# Side-chain replacements in a minibinder for the crossbronx-like UBC core domain

The target is the UBC core domain of Protein crossbronx-like from Drosophila mojavensis.

Target sequence: NQGYQVLAEYEMIEQKKLRGIYAIPSYSSLLLWFGVIFIHSGMYSESAFRFSILLPDNFPDENCLPTVIFQKDIFHPHICPISHSLDLSPVFKDWHKDQHHIWHILKYIQAIFADPEGSVCNTHNGEPIPLTDVNNMEAMRLLANNRVDFALRAKASIVWSWK

Starting binder sequence: GKNYRLTTRLAKKHIIIMEVLMEARPESEQLKEIYRVAKKVATAKDKKALTLEVVELKEAVIAAGNKEAMIVKRMLEDIQ

This is the structural model for those sequences.
């Protein structure tokens, strides 16, 4: 039953025909997905970020968010510099199977790189995220206080992404 | 000059996509064939060779006819 639900999620992604982002479940585990995003504009322009999506064992049941982990370090407020994980809570808070689908995760991944400032200001409850609640406080502080230096650190992530 | 540089960037994208797909489906013979042709695109030495290898890549994708090949097809359409 879960396998059927995960495969239906994949078919939904194909129907959305998202441009520049691609993800597919692994053959050995439908709960482990591999993907890549190619970014064409903004501070992260010309980058190729590979990631995995780990679905919880009870997916799609409520109260467990999927985990998104990038292959390499990316300088961004929502991405942990140690684990490379992306925080999904600003958009989802909880997982609700009738409202949330994996294609929403893919759109969110596109959104945080297209508009990093909006990603910390426009959360599910409409309030900015406190500095202490982000996965990368250094990135959050630079984005708020020194956009030029933030952009330079983001550019380093782009270079690193192709190595 | 400039066509060669654009080809190199596109070839890197193709290789990354194929690596992602092969990580997900490591035993797929169809993906192995598409990857082989994608590497030929990456090593094309001039525009004429590139054109021929892109046609071969599109043909390999069509011949595979599976979900993984559709991802490659979408990417080829996106970067044209």
């Amino acid at each position: 039953n879960q396998g059927y639900q995960v495969l239906a999620e994949y078919e939904m992604i194909e129907q959305k025909k998202l441009r520049g982002i691609y993800a597919i479940p692994s053959y050995s585990s439908l709960l482990l997905w591999f993907g890549v995003i190619f970014i064409h504009s903004g501070m992260y322009s010309e980058s190729a970020f590979r990631f995995s999506i780990l679905l919880p064992d009870n997916f799609p049941d409520e109260n467990c968010l999927p985990t998104v982990i990038f292959q390499k370090d990316i300088f961004h407020p929502h991405i942990c510099p140690i684990s490379h994980s992306l925080d999904l809570s600003p958009v989802f808070k909880d997982w609700h199977k009738d409202q949330h689908h994996i294609w929403h995760i893919l759109k969110y991944i596109q959104a945080i790189f297209a508009d990093p400032e909006g990603s910390v200001c426009n959360t599910h409850n409409g309030e900015p995220i406190p500095l202490t609640d982000v996965n990368n406080m250094e990135a959050m502080r630079l984005l708020a206080n020194n956009r030029v230096d933030f952009a330079l650190r983001a550019k380093a992530s782009i270079v690193w992404s192709w190595k | 000059g400039k066509n060669y540089r654009l080809t190199t960037r596109l070839a890197k994208k193709h290789i990354i996509i194929m690596e992602v797909l092969m990580e997900a489906r490591p035993e797929s013979e169809q993906l192995k064939e598409i990857y082989r042709v994608a590497k030929k695109v990456a090593t094309a030495k001039d525009k004429k060779a590139l054109t021929l290898e892109v046609v071969e890549l599109k043909e390999a994708v069509i011949a595979a006819g599976n979900k993984e090949a559709m991802i490659v097809k979408r990417m080829l359409e996106d970067i044209q």

All structures and binding outcomes described here are computed, and none is measured.

## I15→V + E19→Q + A60→P + M70→L

The starting binder is the first baseline. Its E19, in helix 1, forms a salt bridge with target R50. Binder M70, in helix 4, grazes target E14, while I15 and A60 make no lasting contact.

The variant is predicted to destabilize the complex and is set aside. Q19 hydrogen-bonds to target R50, but binder R9 loses its salt bridge with target E46. Proline lacks a backbone amide hydrogen and may disturb helix 3, although its effect is not isolated.

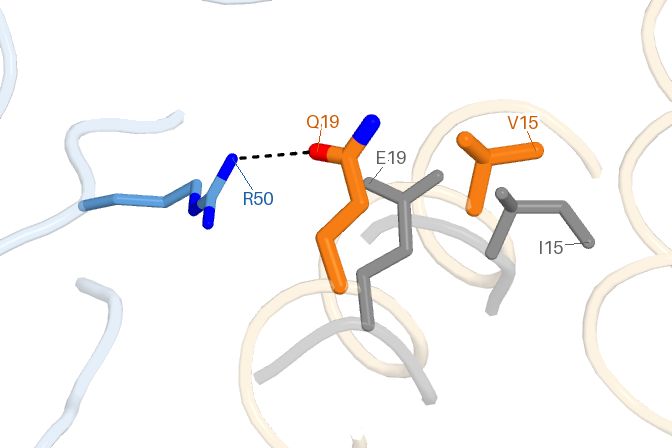
E19→Q and I15→V with target R50, showing old side chains in gray, new ones in orange and target residues in blue. Dashes in these pictures mark polar contacts in a single prediction; a bond that most other predictions lack is treated as absent in the text.

## E19→Q + M70→L

These two replacements alone again alter the salt bridge to target R50 and the glancing contact with target E14.

Predicted stability is essentially unchanged, and the baseline stays. Q19 and L70 only brush those partners, so the charge at position 19 appears dispensable. The previous loss probably involves I15→V or A60→P.

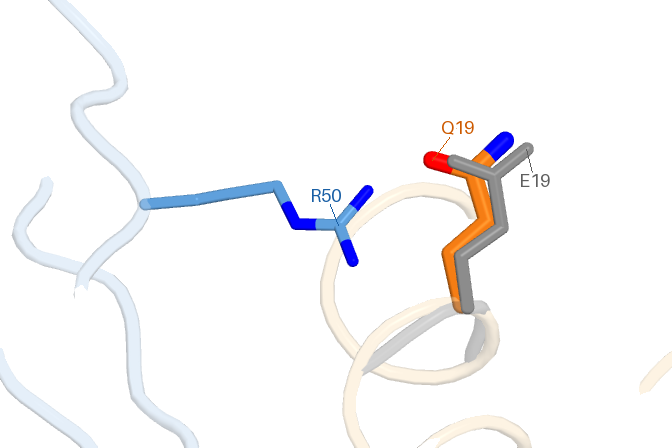
E19→Q beside target R50.

## I15→V + E19→Q + T43→V + M70→L

The same pair, facing target R50 and E14, is joined by valines at binder positions 15 and 43, neither of which contacts the target steadily.

This combination is predicted to neither stabilize nor destabilize the complex, and it is not kept. Q19 hydrogen-bonds to target R50 and K163. Since V15 is tolerated here, A60→P becomes the likeliest cause of the first variant's loss.

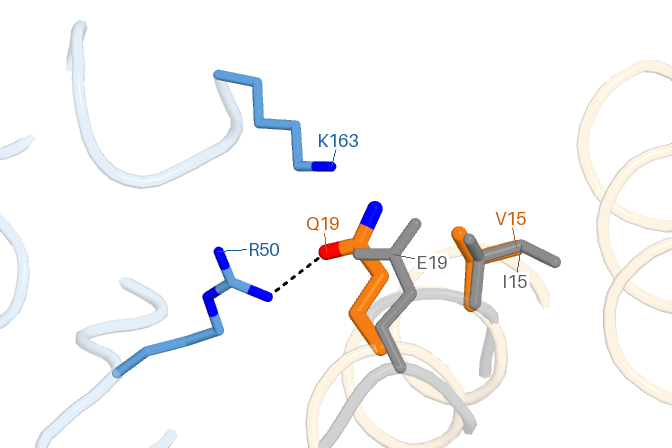
E19→Q and I15→V with target R50 and K163.

## T43→V + E59→K + N66→G + E77→D

These binder residues lie in helix 2, helix 3, a loop and helix 4, respectively. None has a steady partner on the target.

Together, the replacements are predicted to stabilize the complex greatly, and the variant becomes the baseline. The new residues also stay clear of the target, and the added packing of binder R9 against target W162 hardly explains so large a gain. Altered overall charge or an easier turn at glycine could contribute, but no single replacement can be credited.

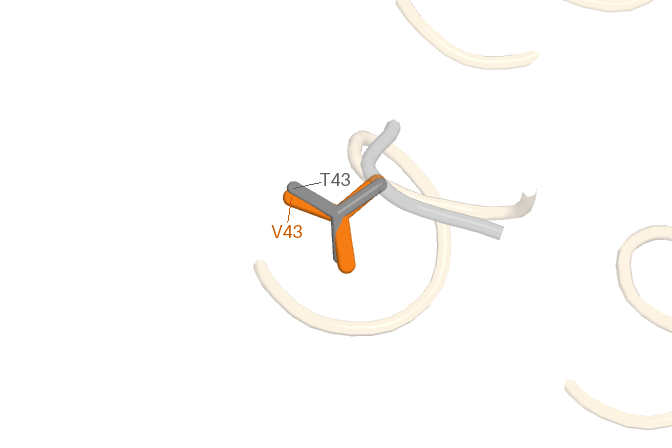
T43→V, with the old binder laid onto the new pose and no target residue close enough to draw.

## K12→Y + I17→W + E19→Y + V20→D

In helix 1, K12 rests against target W162, I17 against target F38, and E19 pairs with target R50. Binder V20 covers target strand residues F34, G35 and V36.

The set is predicted to destabilize the complex severely, so the baseline stands. No reliable binding arrangement emerges from which to read contacts. Burying aspartate against a nonpolar patch is a plausible cost, as is crowding by the aromatic rings.

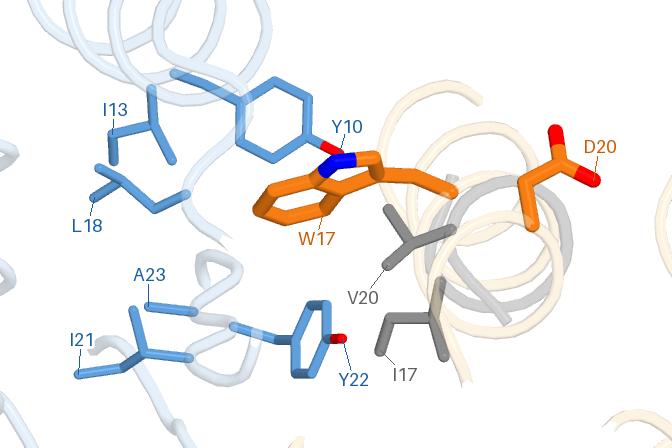
I17→W and V20→D, with the old binder laid onto the new pose and target residues including Y10, L18 and Y22.

## L10→G + A38→L + K59→R + R74→M

Of these binder residues, only R74 in helix 4 has a steady partner, forming a salt bridge with target E14.

Predicted to destabilize the complex, this variant is dropped. M74 makes no lasting contact, and binder R9 and K13 leave target W162. The missing charge pair may be responsible, though glycine could also loosen helix 1.

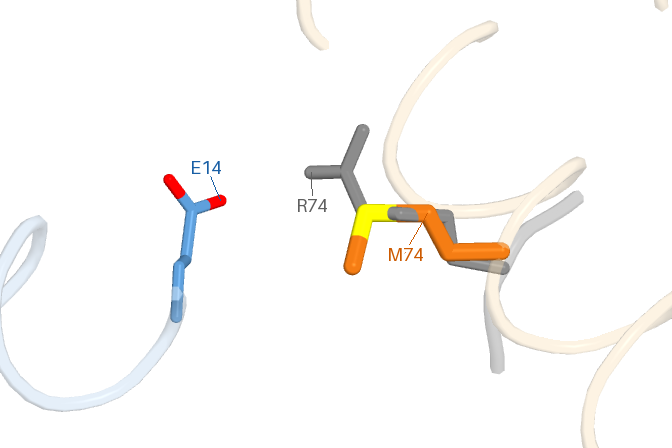
R74→M beside target E14.

## M70→P + D78→E

Both positions belong to helix 4. M70 has no steady contact in this baseline, whereas D78 forms a salt bridge with target R19 and a hydrogen bond with target Y22.

The predicted stability of the complex remains about level, and the baseline is retained. P70 lies against target E14, while E78 only skims target Y22. A new hydrogen bond from binder K13 to that tyrosine may offset the losses. A helical proline is apparently tolerable at this position.

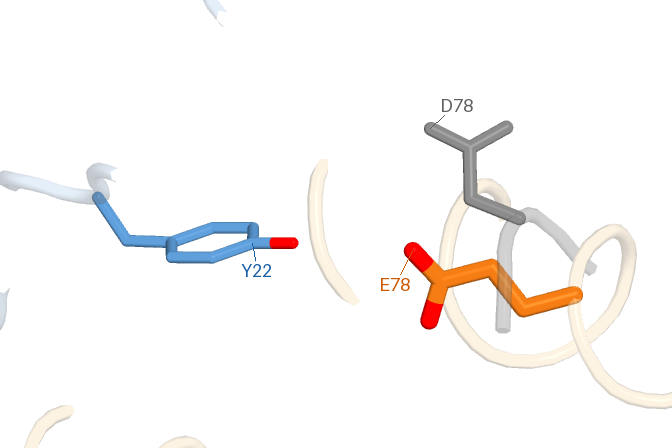
D78→E beside target Y22, with the old binder laid onto the new pose.

## E23→H + M75→W

E23 in helix 1 touches target F34 and pairs with target R50. M75 in helix 4 leans on target Y22.

The pair is predicted to stabilize the complex, and both replacements enter the baseline. H23 keeps the contact with target F34 but gives up the salt bridge. W75 spreads across target Y22, A23 and I24, and binder I71 also meets target I24. The broad indole ring probably covers this strand better than methionine does, although histidine may share the credit.

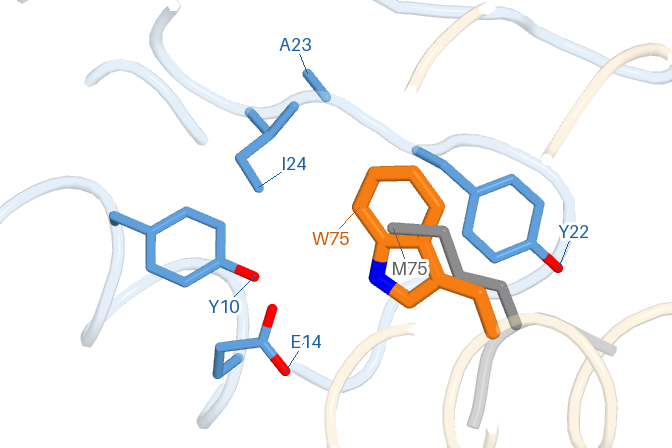
M75→W with target Y10, E14, Y22, A23 and I24.

## K13→L + E19→Y + L21→M + R25→V

Along helix 1, K13 touches target F38 and W162, E19 pairs with target R50, and L21 meets target I24. In the following loop, R25 lies against target Y27.

These replacements are predicted to destabilize the complex sharply and are discarded. The binder cannot be placed with confidence, so contacts offer no explanation. E19→Y also appears in the earlier severe loss, suggesting that a ring fits poorly where glutamine is tolerated, but neither variant isolates it.

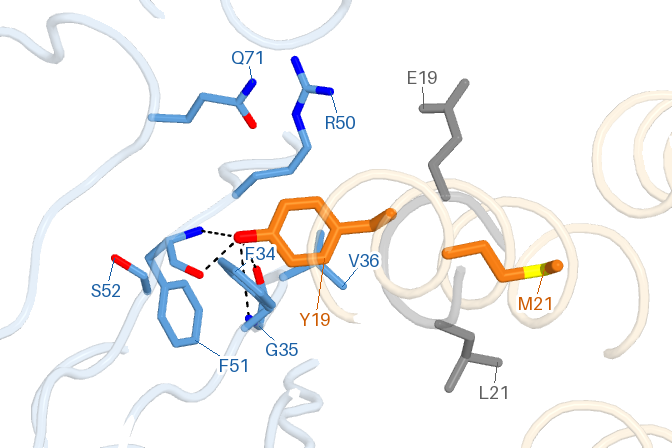
E19→Y and L21→M with target residues including F34, V36 and R50.

## H23→Q + W75→M

Binder H23 sits against target F34, and binder W75 spans target Y22, A23 and I24.

With some doubt, the variant is predicted to destabilize the complex, and the baseline holds. Q23 still touches target F34, but M75 reaches only target Y22, which binder I79 no longer contacts. The smaller footprint is consistent with a benefit from tryptophan at position 75.

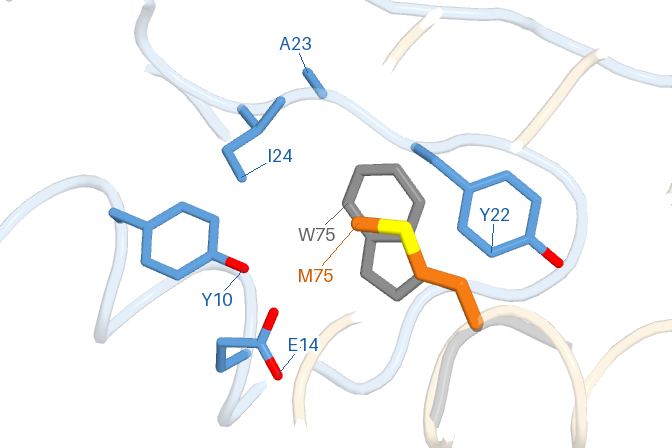
W75→M with target Y10, E14, Y22, A23 and I24.

## K13→W + R25→K

In the baseline, K13 lies across target F38 and W162, and loop residue R25 rests on target Y27.

This pair is predicted to destabilize the complex and is not carried forward. W13 keeps both partners and adds target H40, while K25 touches target I24 and hydrogen-bonds to the backbone of target P25. In helix 4, however, I71 leaves target I24 and D78 loses its salt bridge with target R19. Extra bulk on one helix may compromise the seating of the other.

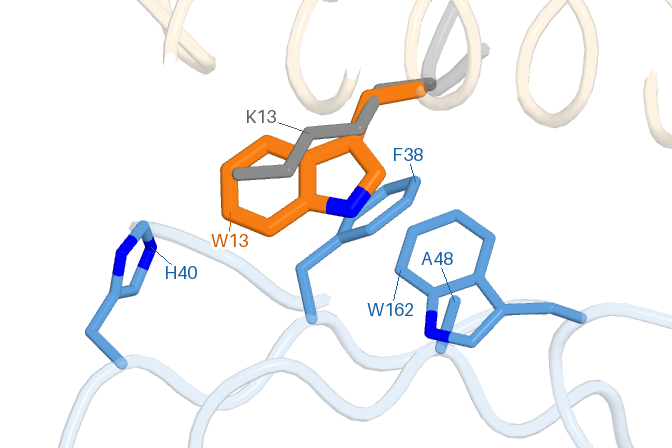
K13→W with target F38, H40, A48 and W162.

## H23→E + R74→K + W75→M + D78→E

Binder H23 contacts target F34. In helix 4, R74 pairs with target E14, W75 covers target Y22 through I24, and D78 engages target R19 and Y22.

The variant is predicted to destabilize the complex by a wide margin, leaving the baseline in place. E23 regains its salt bridge with target R50, and K74 preserves the one with target E14, yet M75 and E78 touch only target Y22. Binder I16 and I17 also lose packing against target aromatic rings. Those salt bridges seem unable to make up for the combined losses.

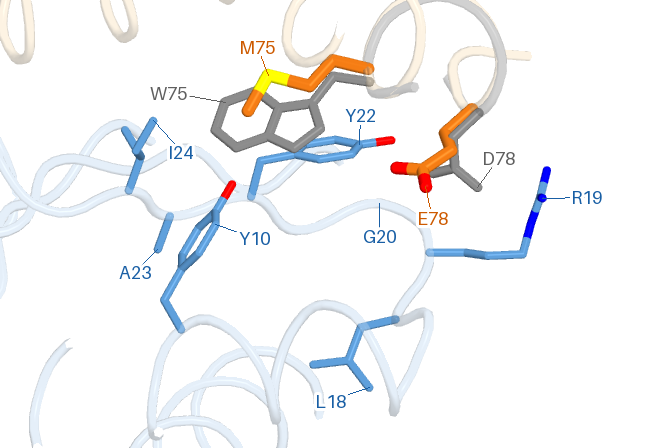
D78→E and W75→M with target residues including R19, Y22 and I24, the old binder being laid onto the new pose.

## R9→N + A24→Y

Early in helix 1, R9 pairs with target E46 and touches target W162. At the far end, A24 shares a backbone hydrogen bond with target Y27.

The replacements are predicted to stabilize the complex, giving a new baseline. N9 retains contact with target W162 without the salt bridge. Y24 settles against target I24 in place of binder L21, while target Y27 now forms its backbone bond with binder H23 and touches binder P26. Tyrosine may fill this edge of the interface better than alanine, though N9 could also contribute.

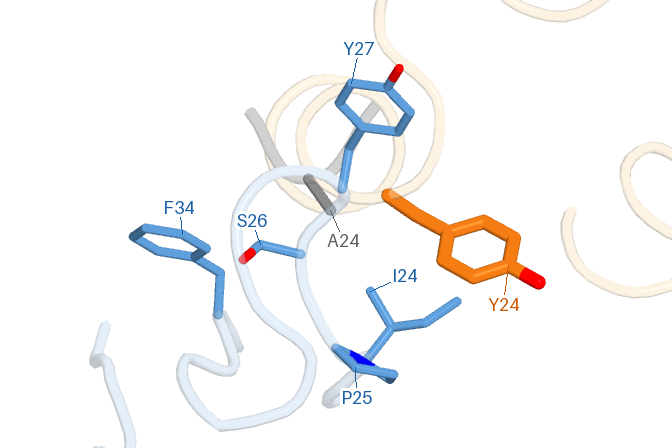
A24→Y with target I24, P25, S26, Y27 and F34.

## L6→M + Y24→A

Within helix 1, L6 lies against target E46 and Y24 against target I24.

The change is predicted to destabilize the complex, so the baseline is kept. M6 has no steady partner, and binder N9 leaves target W162. A24 resumes its backbone bond with target Y27, and the neighboring contacts revert. This supports a role for the tyrosine, although the loss at position 6 may matter too.

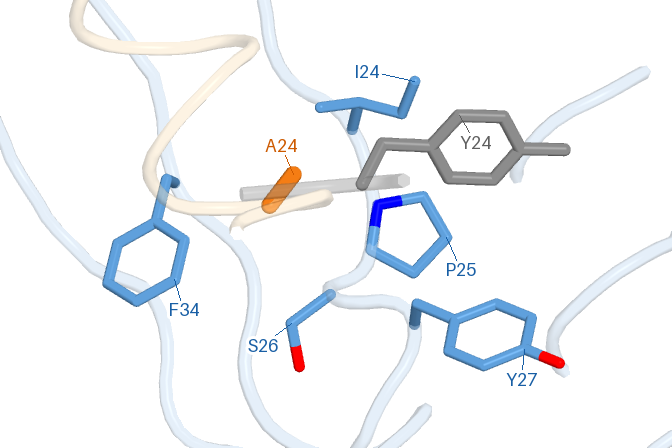
Y24→A with target I24, P25, S26, Y27 and F34.

## R9→N + E23→H + A24→Y + T43→V + E59→K + N66→G + M75→W + E77→D

The best design overall carries these replacements, which together are predicted to stabilize the complex greatly relative to the start. Its interface is modelled with confidence.

Final binder sequence: GKNYRLTTNLAKKHIIIMEVLMHYRPESEQLKEIYRVAKKVAVAKDKKALTLEVVELKKAVIAAGGKEAMIVKRWLDDIQ

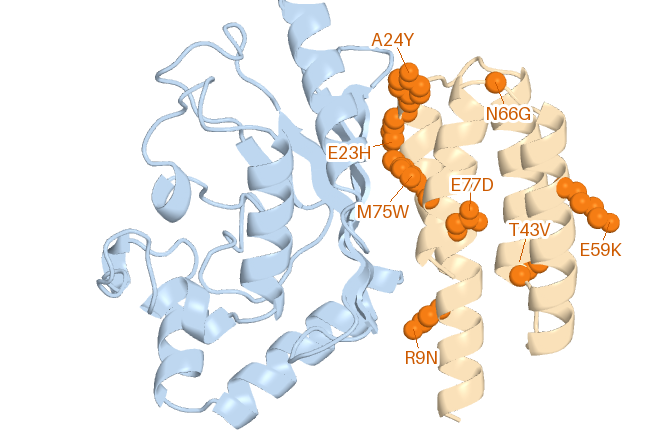
The final complex, with the target in pale blue, the binder in pale orange and side chains that differ from the start as orange spheres.

The predictions favor a binder that covers the target's nonpolar strand residues with helices 1 and 4. Aliphatic I16, I17 and V20 cover the patch around target F34, V36 and F38, while N9 and the long chains of K12 and K13 meet target W162. Large aromatic side chains appear preferable at binder positions 24 and 75, over the strand bearing target Y22 and I24, with H23 beside target F34. These preferences all come from grouped replacements.

Among the charge pairs, the predictions support keeping binder R74 opposite target E14, whereas position 19 accepts glutamate or glutamine opposite target R50. Combinations to avoid include those that put a charge at binder position 20, add aromatic bulk at 13, 17 or 19, shrink 24 or 75, or place proline at 60.